The target is a PC4/YdbC family ssDNA-binding protein from Bradyrhizobium.

Target sequence: MKRKLKDKFAGFKGQIVDSWTRKSGDRVLLSTQRYRGKKGADLRIWFRTENGFRPSNRGIRIPFDELESLFASVKRLKKLADDDEL

Starting binder: PSKEEKFEKYEREYNRLVEEILRIVRSGKVSDKEIDKMLDYLGYKARSSEMMEKAEAVYEEYMRRKKAREASGGPPQ

The predicted pose of the binder on its target:
């Protein structure tokens, strides 16, 4: 299982936090990363190919010290969507 | 070209950038401030943890050389 998941995402060596599949067959992958001693998350679209998934340029990195702000914002956004106020 | 071919081209170009910046780091002819900007750019352009690992290797080499320079008591250049 671990090798099969690793084979699905080319060049991925981090920790997968969550993922889901879009109707197109592409995957949205939330993962962790570290660079120059700083920890963060990466939320990124991985496009489907014959040989597994490849990372697109459509993504965002979120430093861990910004997670609280992001969480509050997403909760507010979800409420607006549920209330159909957009 | 296929999405896979486009990604493979990006990967090759990223690897060339890593090698170029590593050469600059090893040259010792560019300021710490400019090296910092280059390392930020490498992190910004990385799309995968493998690409990030390559950028990290350049950073580690830079830090190794900087530490050696400081330990020798050389001027802060």
């Amino acid at each position: 299982m671990k090798r099969k998941l690793k084979d699905k995402f080319a060049g991925f060596k981090g920790q997968i936090v969550d993922s889901w599949t879009r109707k197109s067959g592409d995957r949205v992958l939330l993962s962790t990363q570290r660079y120059r001693g700083k920890k963060g998350a990466d939320l990124r679209i991985w496009f489907r190919t014959e040989n597994g998934f490849r990372p697109s340029n459509r993504g965002i990195r979120i430093p861990f010290d910004e997670l609280e702000s992001l969480f509050a914002s997403v909760k507010r956004l979800k409420k607006l969507a549920d209330d159909d106020e957009l | 070209p296929s999405k896979e071919e486009k990604f493979e081209k990006y990967e090759r170009e990223y690897n060339r950038l890593v090698e170029e910046i590593l050469r600059i780091v090893r040259s010792g002819k560019v300021s710490d401030k400019e090296i910092d900007k280059m390392l930020d750019y490498l992190g910004y352009k990385a799309r995968s943890s493998e690409m990030m690992e390559k950028a990290e290797a350049v950073y580690e080499e830079y830090m190794r050389r900087k530490k050696a320079r400081e330990a020798s008591g050389g001027p802060p250049q």

All structures and binding changes here are computed predictions, and none comes from a laboratory measurement.

## Design 1

Q: Do D36E and L39Q hurt the starting binder's binding?

A: Yes, they are predicted to hurt it. In the binder's second helix, Asp36 forms a salt bridge with target Arg36, while Leu39 rests against that arginine and hydrogen-bonds through its backbone to target Tyr35. A longer acid or a polar substitute for leucine may spoil this fit, but the variant has no reliable pose to inspect.

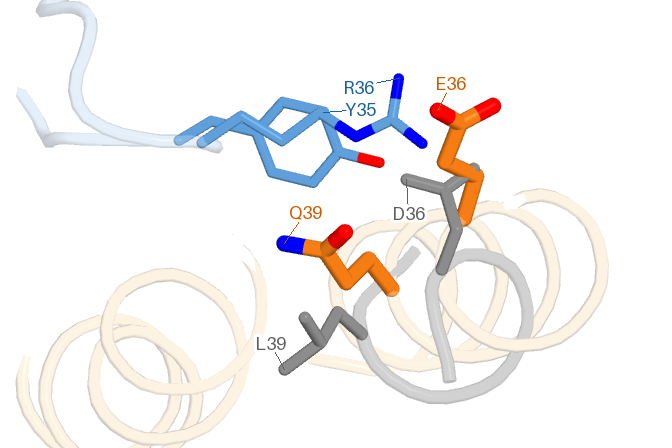
D36E and L39Q near target Tyr35 and Arg36, with old side chains gray, new ones orange and target residues blue. Dashes in these pictures mark polar contacts in a single prediction; some don't hold up in repeat predictions, and the text doesn't count them.

## Design 2

Q: Could L39D and E56Y give the binder a tighter hold?

A: No, the predicted hold is far looser, with no dependable pose. Aspartate removes binder Leu39's nonpolar contact with target Arg36. Tyrosine puts a bulky ring where Glu56, in the binder's third helix, hydrogen-bonds to that arginine's backbone. Either could be responsible.

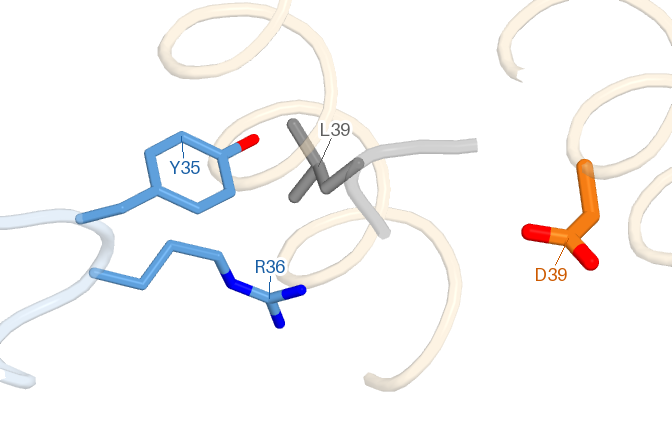
L39D beside target Tyr35 and Arg36, with the variant overlaid on the earlier pose.

## Design 3

Q: Does the E56Q variant lose affinity for the target?

A: Yes, much of the predicted affinity is lost, and its placement becomes uncertain. Glutamine keeps the size of binder Glu56 but drops the charge. It could still hydrogen-bond to the backbone of target Arg36, so the contacts do not explain so large a loss.

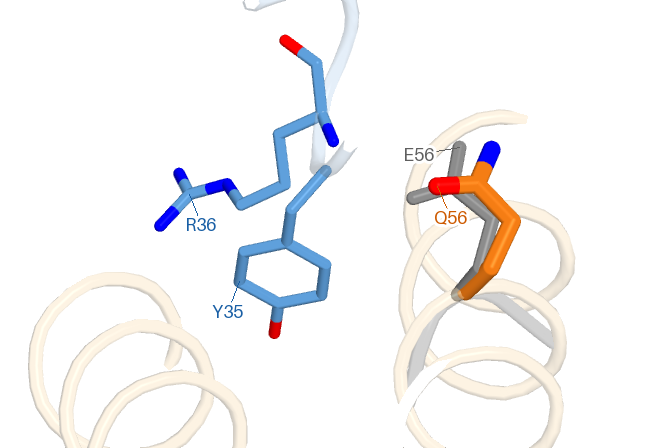
E56Q beside target Tyr35 and Arg36, with the variant overlaid on the earlier pose.

## Design 4

Q: Do E4S and G43N make this binder stickier?

A: No, it is predicted to be much less sticky and finds no convincing pose. Glu4, in the binder's first helix, touches target Thr49 and pairs with target Arg54, a salt bridge serine cannot make. Binder Gly43, in the second helix, bonds through its backbone to target Arg61, and may have little room for a side chain.

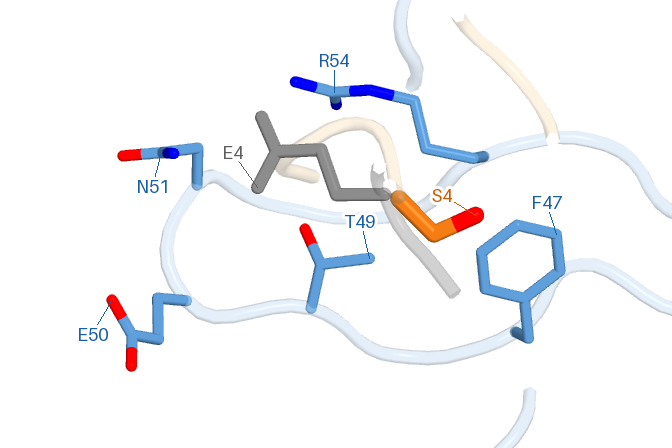
E4S near target Phe47, Thr49 and Arg54, with the variant overlaid on the earlier pose.

## Design 5

Q: Assess whether Y44D damages binding.

A: It doesn't; predicted binding improves, and this becomes the running best. Position 44, in the binder's second helix, makes a backbone hydrogen bond to target Arg61 both before and after. That contact cannot explain the gain, though an acid plausibly suits this arginine-rich surface.

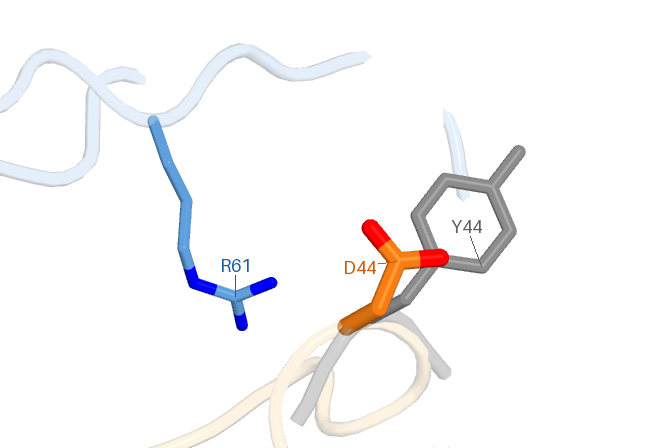
Y44D beside target Arg61.

## Design 6

Q: How would you characterise the impact of A46P and E50D on the running best's bound state?

A: The modelled bound state is destabilised. In the binder's loop, Ala46's backbone bond to target Arg61 gives way to Pro46 lying against target Arg44, Pro55, Ser56 and Asn57. In the third helix, the shorter Asp50 loses Glu50's contacts with target Gly11. Other contacts shift too: binder Asp40 gains a backbone bond to target Tyr35, while binder Met52 leaves that ring. The new contacts apparently fail to repay the losses.

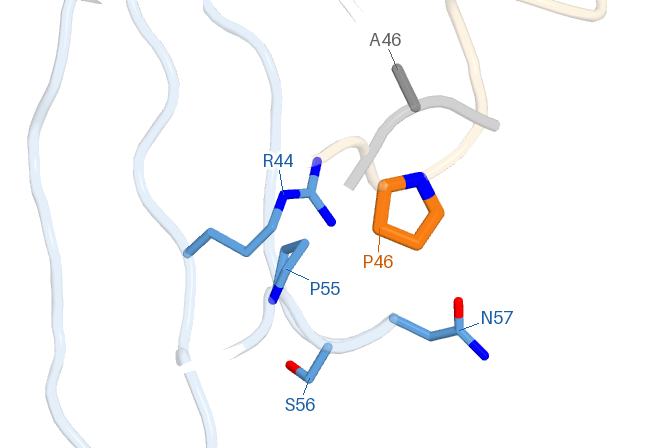
A46P near target Arg44, Pro55, Ser56 and Asn57, with the old binder overlaid on the new pose.

## Design 7

Q: Does E4Y hurt binding?

A: Yes, it hurts predicted binding. Binder Tyr4 still touches target Thr49, but gives up Glu4's hydrogen bonds to target Thr49 and Asn51 and its salt bridge with target Arg54. Binder Ser49 and Glu50 also lose bonds to the target's backbone. Position 4 seems to need charge and hydrogen bonding more than bulk.

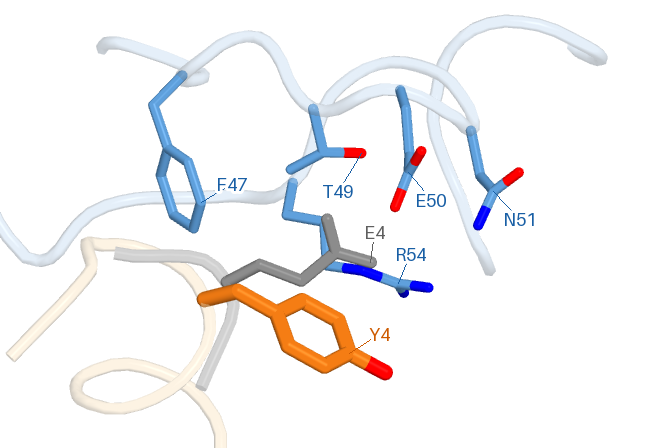
E4Y near target Thr49, Asn51 and Arg54.

## Design 8

Q: Could K3G, G43Y and R47V tighten the hold?

A: No, the computed hold is far looser, with no trustworthy pose. Glycine strips away binder Lys3's contact with target Phe47, and tyrosine adds a ring at binder position 43. Valine is probably too short to replace Arg47, which reaches from the binder's loop across target Pro55, Ser56 and Asn57.

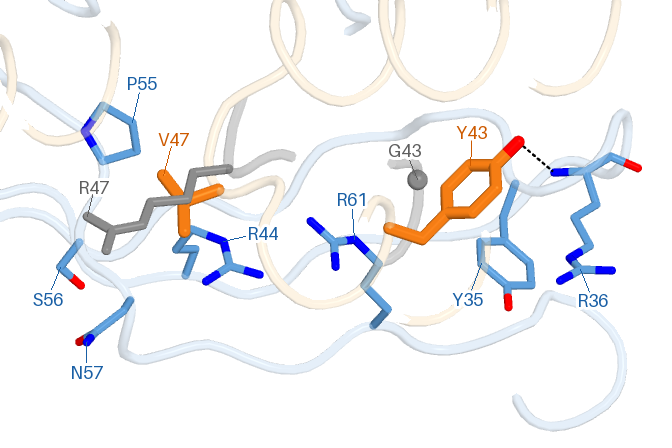
R47V and G43Y with target Tyr35, Pro55, Ser56, Asn57 and Arg61.

## Design 9

Q: Does the variant with G43Y alone lose affinity?

A: Yes, predicted affinity is lost, though less than with the previous trio. No reliable pose emerges. Binder Gly43 brings its backbone close to target Arg61, and a side chain here may obstruct that approach.

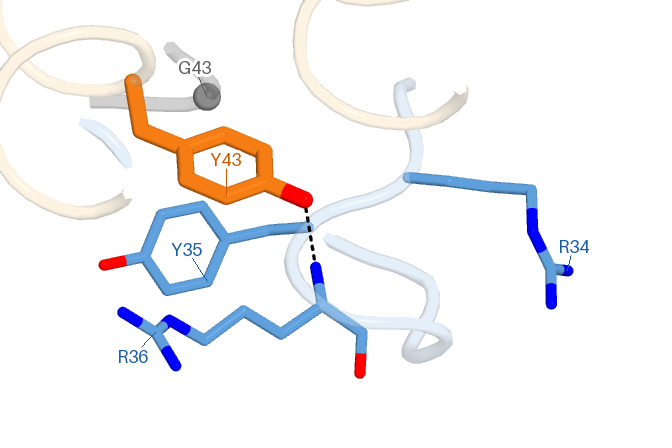
G43Y near target Arg34, Tyr35 and Arg36.

## Design 10

Q: Do F7I and L39P make the binder stickier?

A: No, it is modelled as far less sticky, without a settled pose. Phe7, in the binder's first helix, nestles against target Phe47, Arg54 and Pro55, where a flat ring probably fits better than branched isoleucine. Proline could distort the second helix just where binder Leu39 meets target Tyr35 and Arg36.

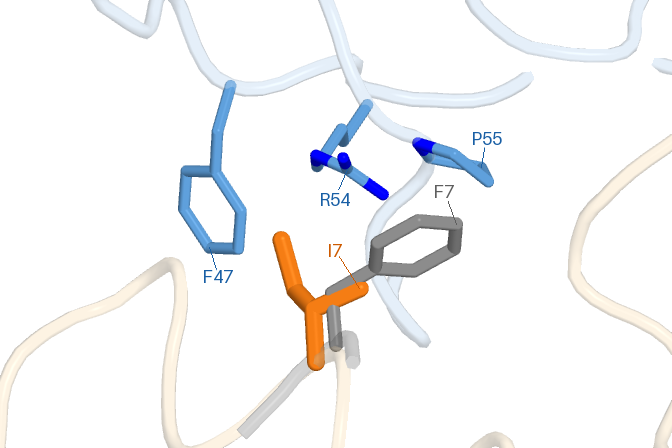
F7I near target Phe47, Arg54 and Pro55.

## Design 11

Q: Assess whether G43Y with R47V damages binding.

A: It does; predicted binding suffers badly, and the pose is uncertain. The loss exceeds that of G43Y alone, so valine appears to add its own cost, perhaps by giving up binder Arg47's reach to target Pro55, Ser56 and Asn57.

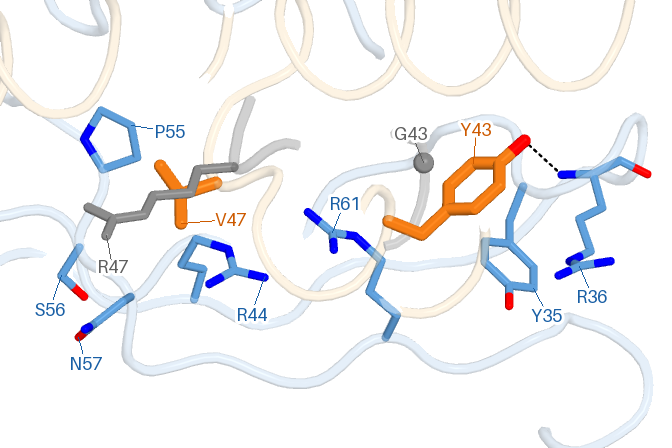
R47V and G43Y with target Arg44, Pro55, Ser56, Asn57 and Arg61.

## Design 12

Q: What impact do G43W and R47Y have on the bound state?

A: It is predicted to be destabilised, with no clear pose. Tryptophan may crowd the binder's approach to target Arg61. Tyrosine keeps a large side chain at binder position 47, and its own effect cannot be separated here.

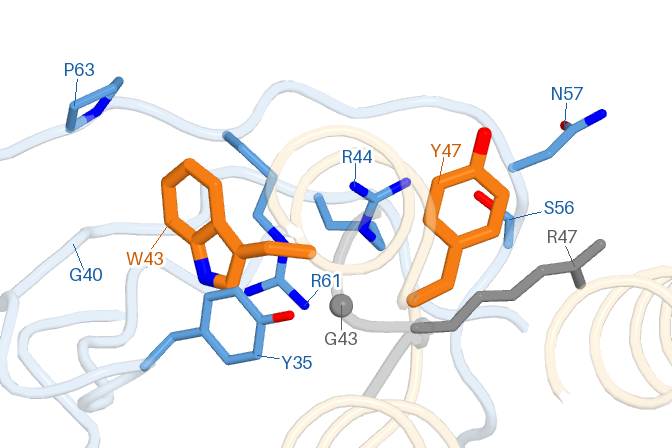
R47Y and G43W near target Tyr35, Arg44, Asn57 and Arg61.

## Design 13

Q: Do R47Y and M63E hurt binding?

A: No, they help predicted binding and join Y44D in the running best. Binder Tyr47 lies against target Arg44 and Asn57, whereas Arg47 touched target Pro55, Ser56 and Asn57. A neutral ring may suit this basic patch better than another positive charge. Position 63, in the binder's third helix, has no lasting target contact either way, but Glu63 could contribute through overall charge. The gain comes despite binder Ser49 and Glu50 losing bonds to the target's backbone.

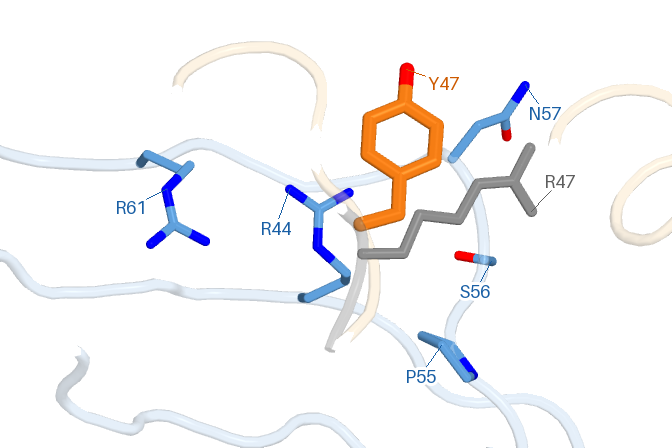
R47Y near target Arg44, Pro55, Ser56 and Asn57.

## Design 14

Q: Could F7E, Y47N and S49E give a tighter hold?

A: No, a far looser hold is expected, and no credible pose remains. The binder loses two rings: Phe7 against target Phe47, Arg54 and Pro55, and Tyr47 against target Arg44 and Asn57. Ser49, in the binder's third helix, touches target Phe12 and Lys13 and bonds to the lysine's backbone, a close fit that glutamate may disrupt.

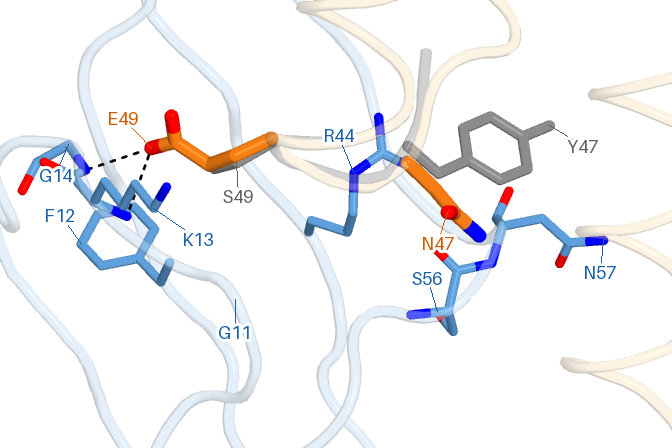
S49E and Y47N with target Phe12, Lys13, Arg44 and Asn57.

## Design 15

Q: Does the variant with D36T and Y59I lose affinity?

A: Yes, computed affinity falls sharply, leaving the pose in doubt. Both replacements affect partners of target Arg36. Threonine cannot make binder Asp36's salt bridge, and isoleucine lacks the broad face that Tyr59, in the binder's third helix, presents to the arginine.

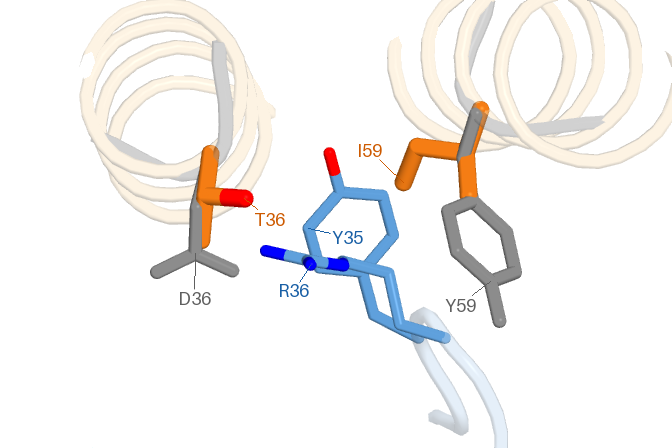
Y59I and D36T near target Tyr35 and Arg36, with the variant overlaid on the earlier pose.

## Design 16

Q: Do K3N and Y14F make the binder stickier?

A: Yes, it is predicted to be stickier, and both are carried forward. Binder Asn3 keeps Lys3's contact with target Phe47, trading a salt bridge with target Asp26 for a hydrogen bond to the backbone of target Arg48. Position 14, also in the first helix, stays out of steady contact. Binder Lys6 and Tyr10 now meet target Phe47 and binder Glu4 bonds to target Thr49, while binder Ser49 and Glu53 each lose a packing contact. The pair may seat the first helix better.

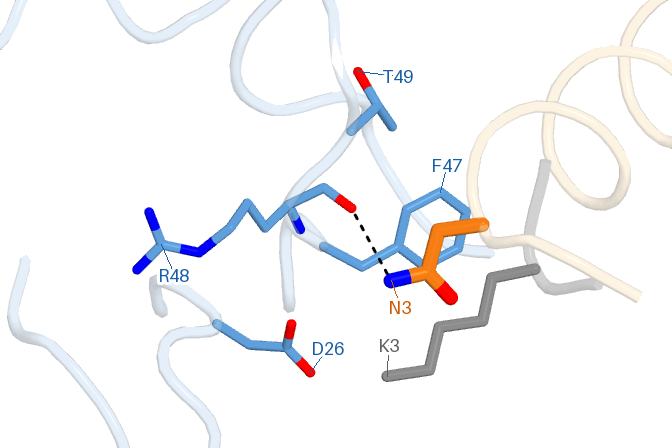
K3N near target Asp26, Phe47, Arg48 and Thr49.

## Design 17

Q: Assess whether A55T and Y59F damage binding.

A: They do; modelled binding suffers greatly, with no secure pose. Ala55, in the binder's third helix, sits against target Tyr35, where branched threonine may be too large. Phenylalanine keeps the ring with which binder Tyr59 meets target Arg36 but drops its hydroxyl. Neither replacement is tested alone.

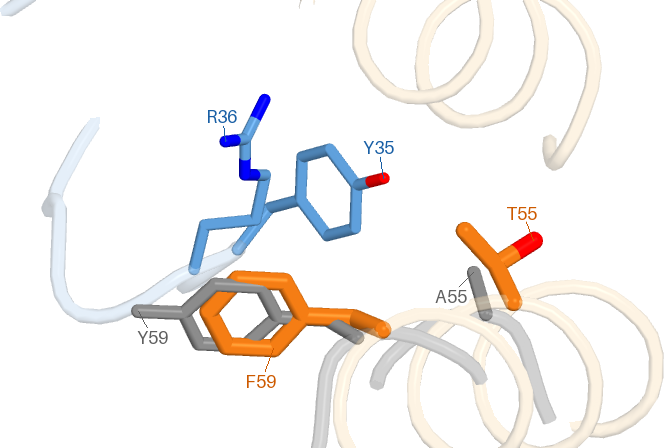
Y59F and A55T beside target Tyr35 and Arg36.

## Design 18

Q: How do R26E, E56Q and V58L affect the bound state?

A: The predicted bound state is stabilised, and all three enter the running best. Binder Gln56 keeps Glu56's hydrogen bond to the backbone of target Arg36. Binder positions 26, in the first helix, and 58, in the third, make no steady target contact before or after, so contacts do not explain the gain. E56Q alone fared very poorly in the starting binder, so its effect seems to depend on the surrounding sequence. Glu26 might offset the lost negative charge.

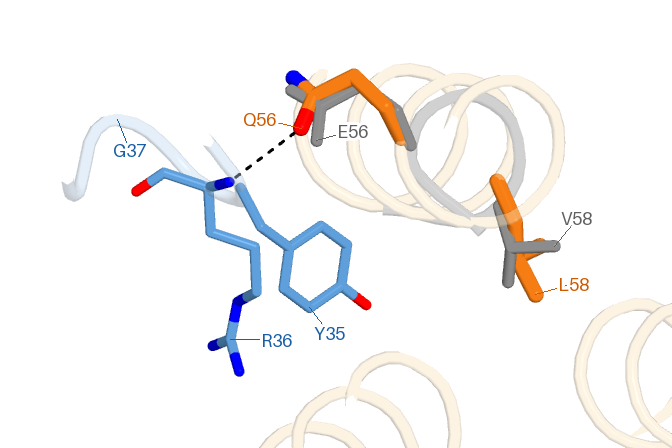
E56Q and V58L near target Tyr35, Arg36 and Gly37.

## Design 19

Q: Do D36N, L39I and S49M hurt binding?

A: Yes, they hurt predicted binding severely, and no firm pose is found. Asparagine removes the charge that binder Asp36 offers target Arg36, and isoleucine reshapes binder Leu39's contact with the same residue. Methionine lacks the hydroxyl with which binder Ser49 bonds to the backbone of target Lys13. Any of these could matter.

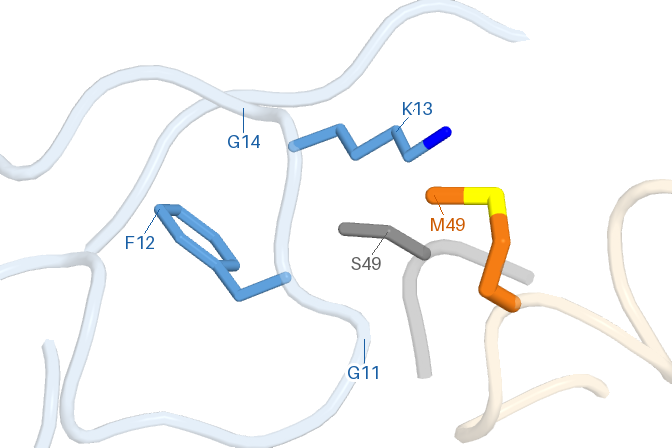
S49M near target Gly11, Phe12, Lys13 and Gly14.

## What the target wants

Design 18 is the overall best, with a confidently modelled interface and far better predicted binding than the start. It carries K3N, Y14F, R26E, Y44D, R47Y, E56Q, V58L and M63E.

Final binder: PSNEEKFEKYEREFNRLVEEILRIVESGKVSDKEIDKMLDYLGDKAYSSEMMEKAQALYEEYERRKKAREASGGPPQ

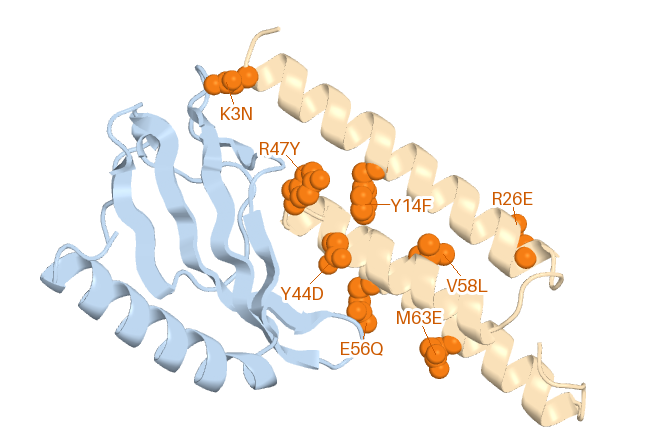
The whole final complex, with the target pale blue, the binder pale orange and side chains that differ from the start as orange spheres.

The predictions favor surrounding target Tyr35 and Arg36 with binder acids at 36 and 40, leucine at 39, methionine at 52, small alanine at 55, a hydrogen-bonding side chain at 56 and tyrosine at 59. Along target Phe47 to Asn57, they favor binder Asn3 for a hydrogen bond, Glu4 for pairing with target Arg54, and aromatic rings at 7, 10 and 47. Target Lys13 is served by the binder's small, polar Ser49 and acidic Glu53.

Every improved design also lowers the binder's net charge or leaves it unchanged, which plausibly suits this basic target. The predictions argue against side chains at binder position 43, loss of the acid at 4 or 36, small residues at 47, and replacing Phe7, Leu39, Ser49 or Tyr59. Most of these warnings come from combined replacements, and only G43Y and E4Y among them are tested singly.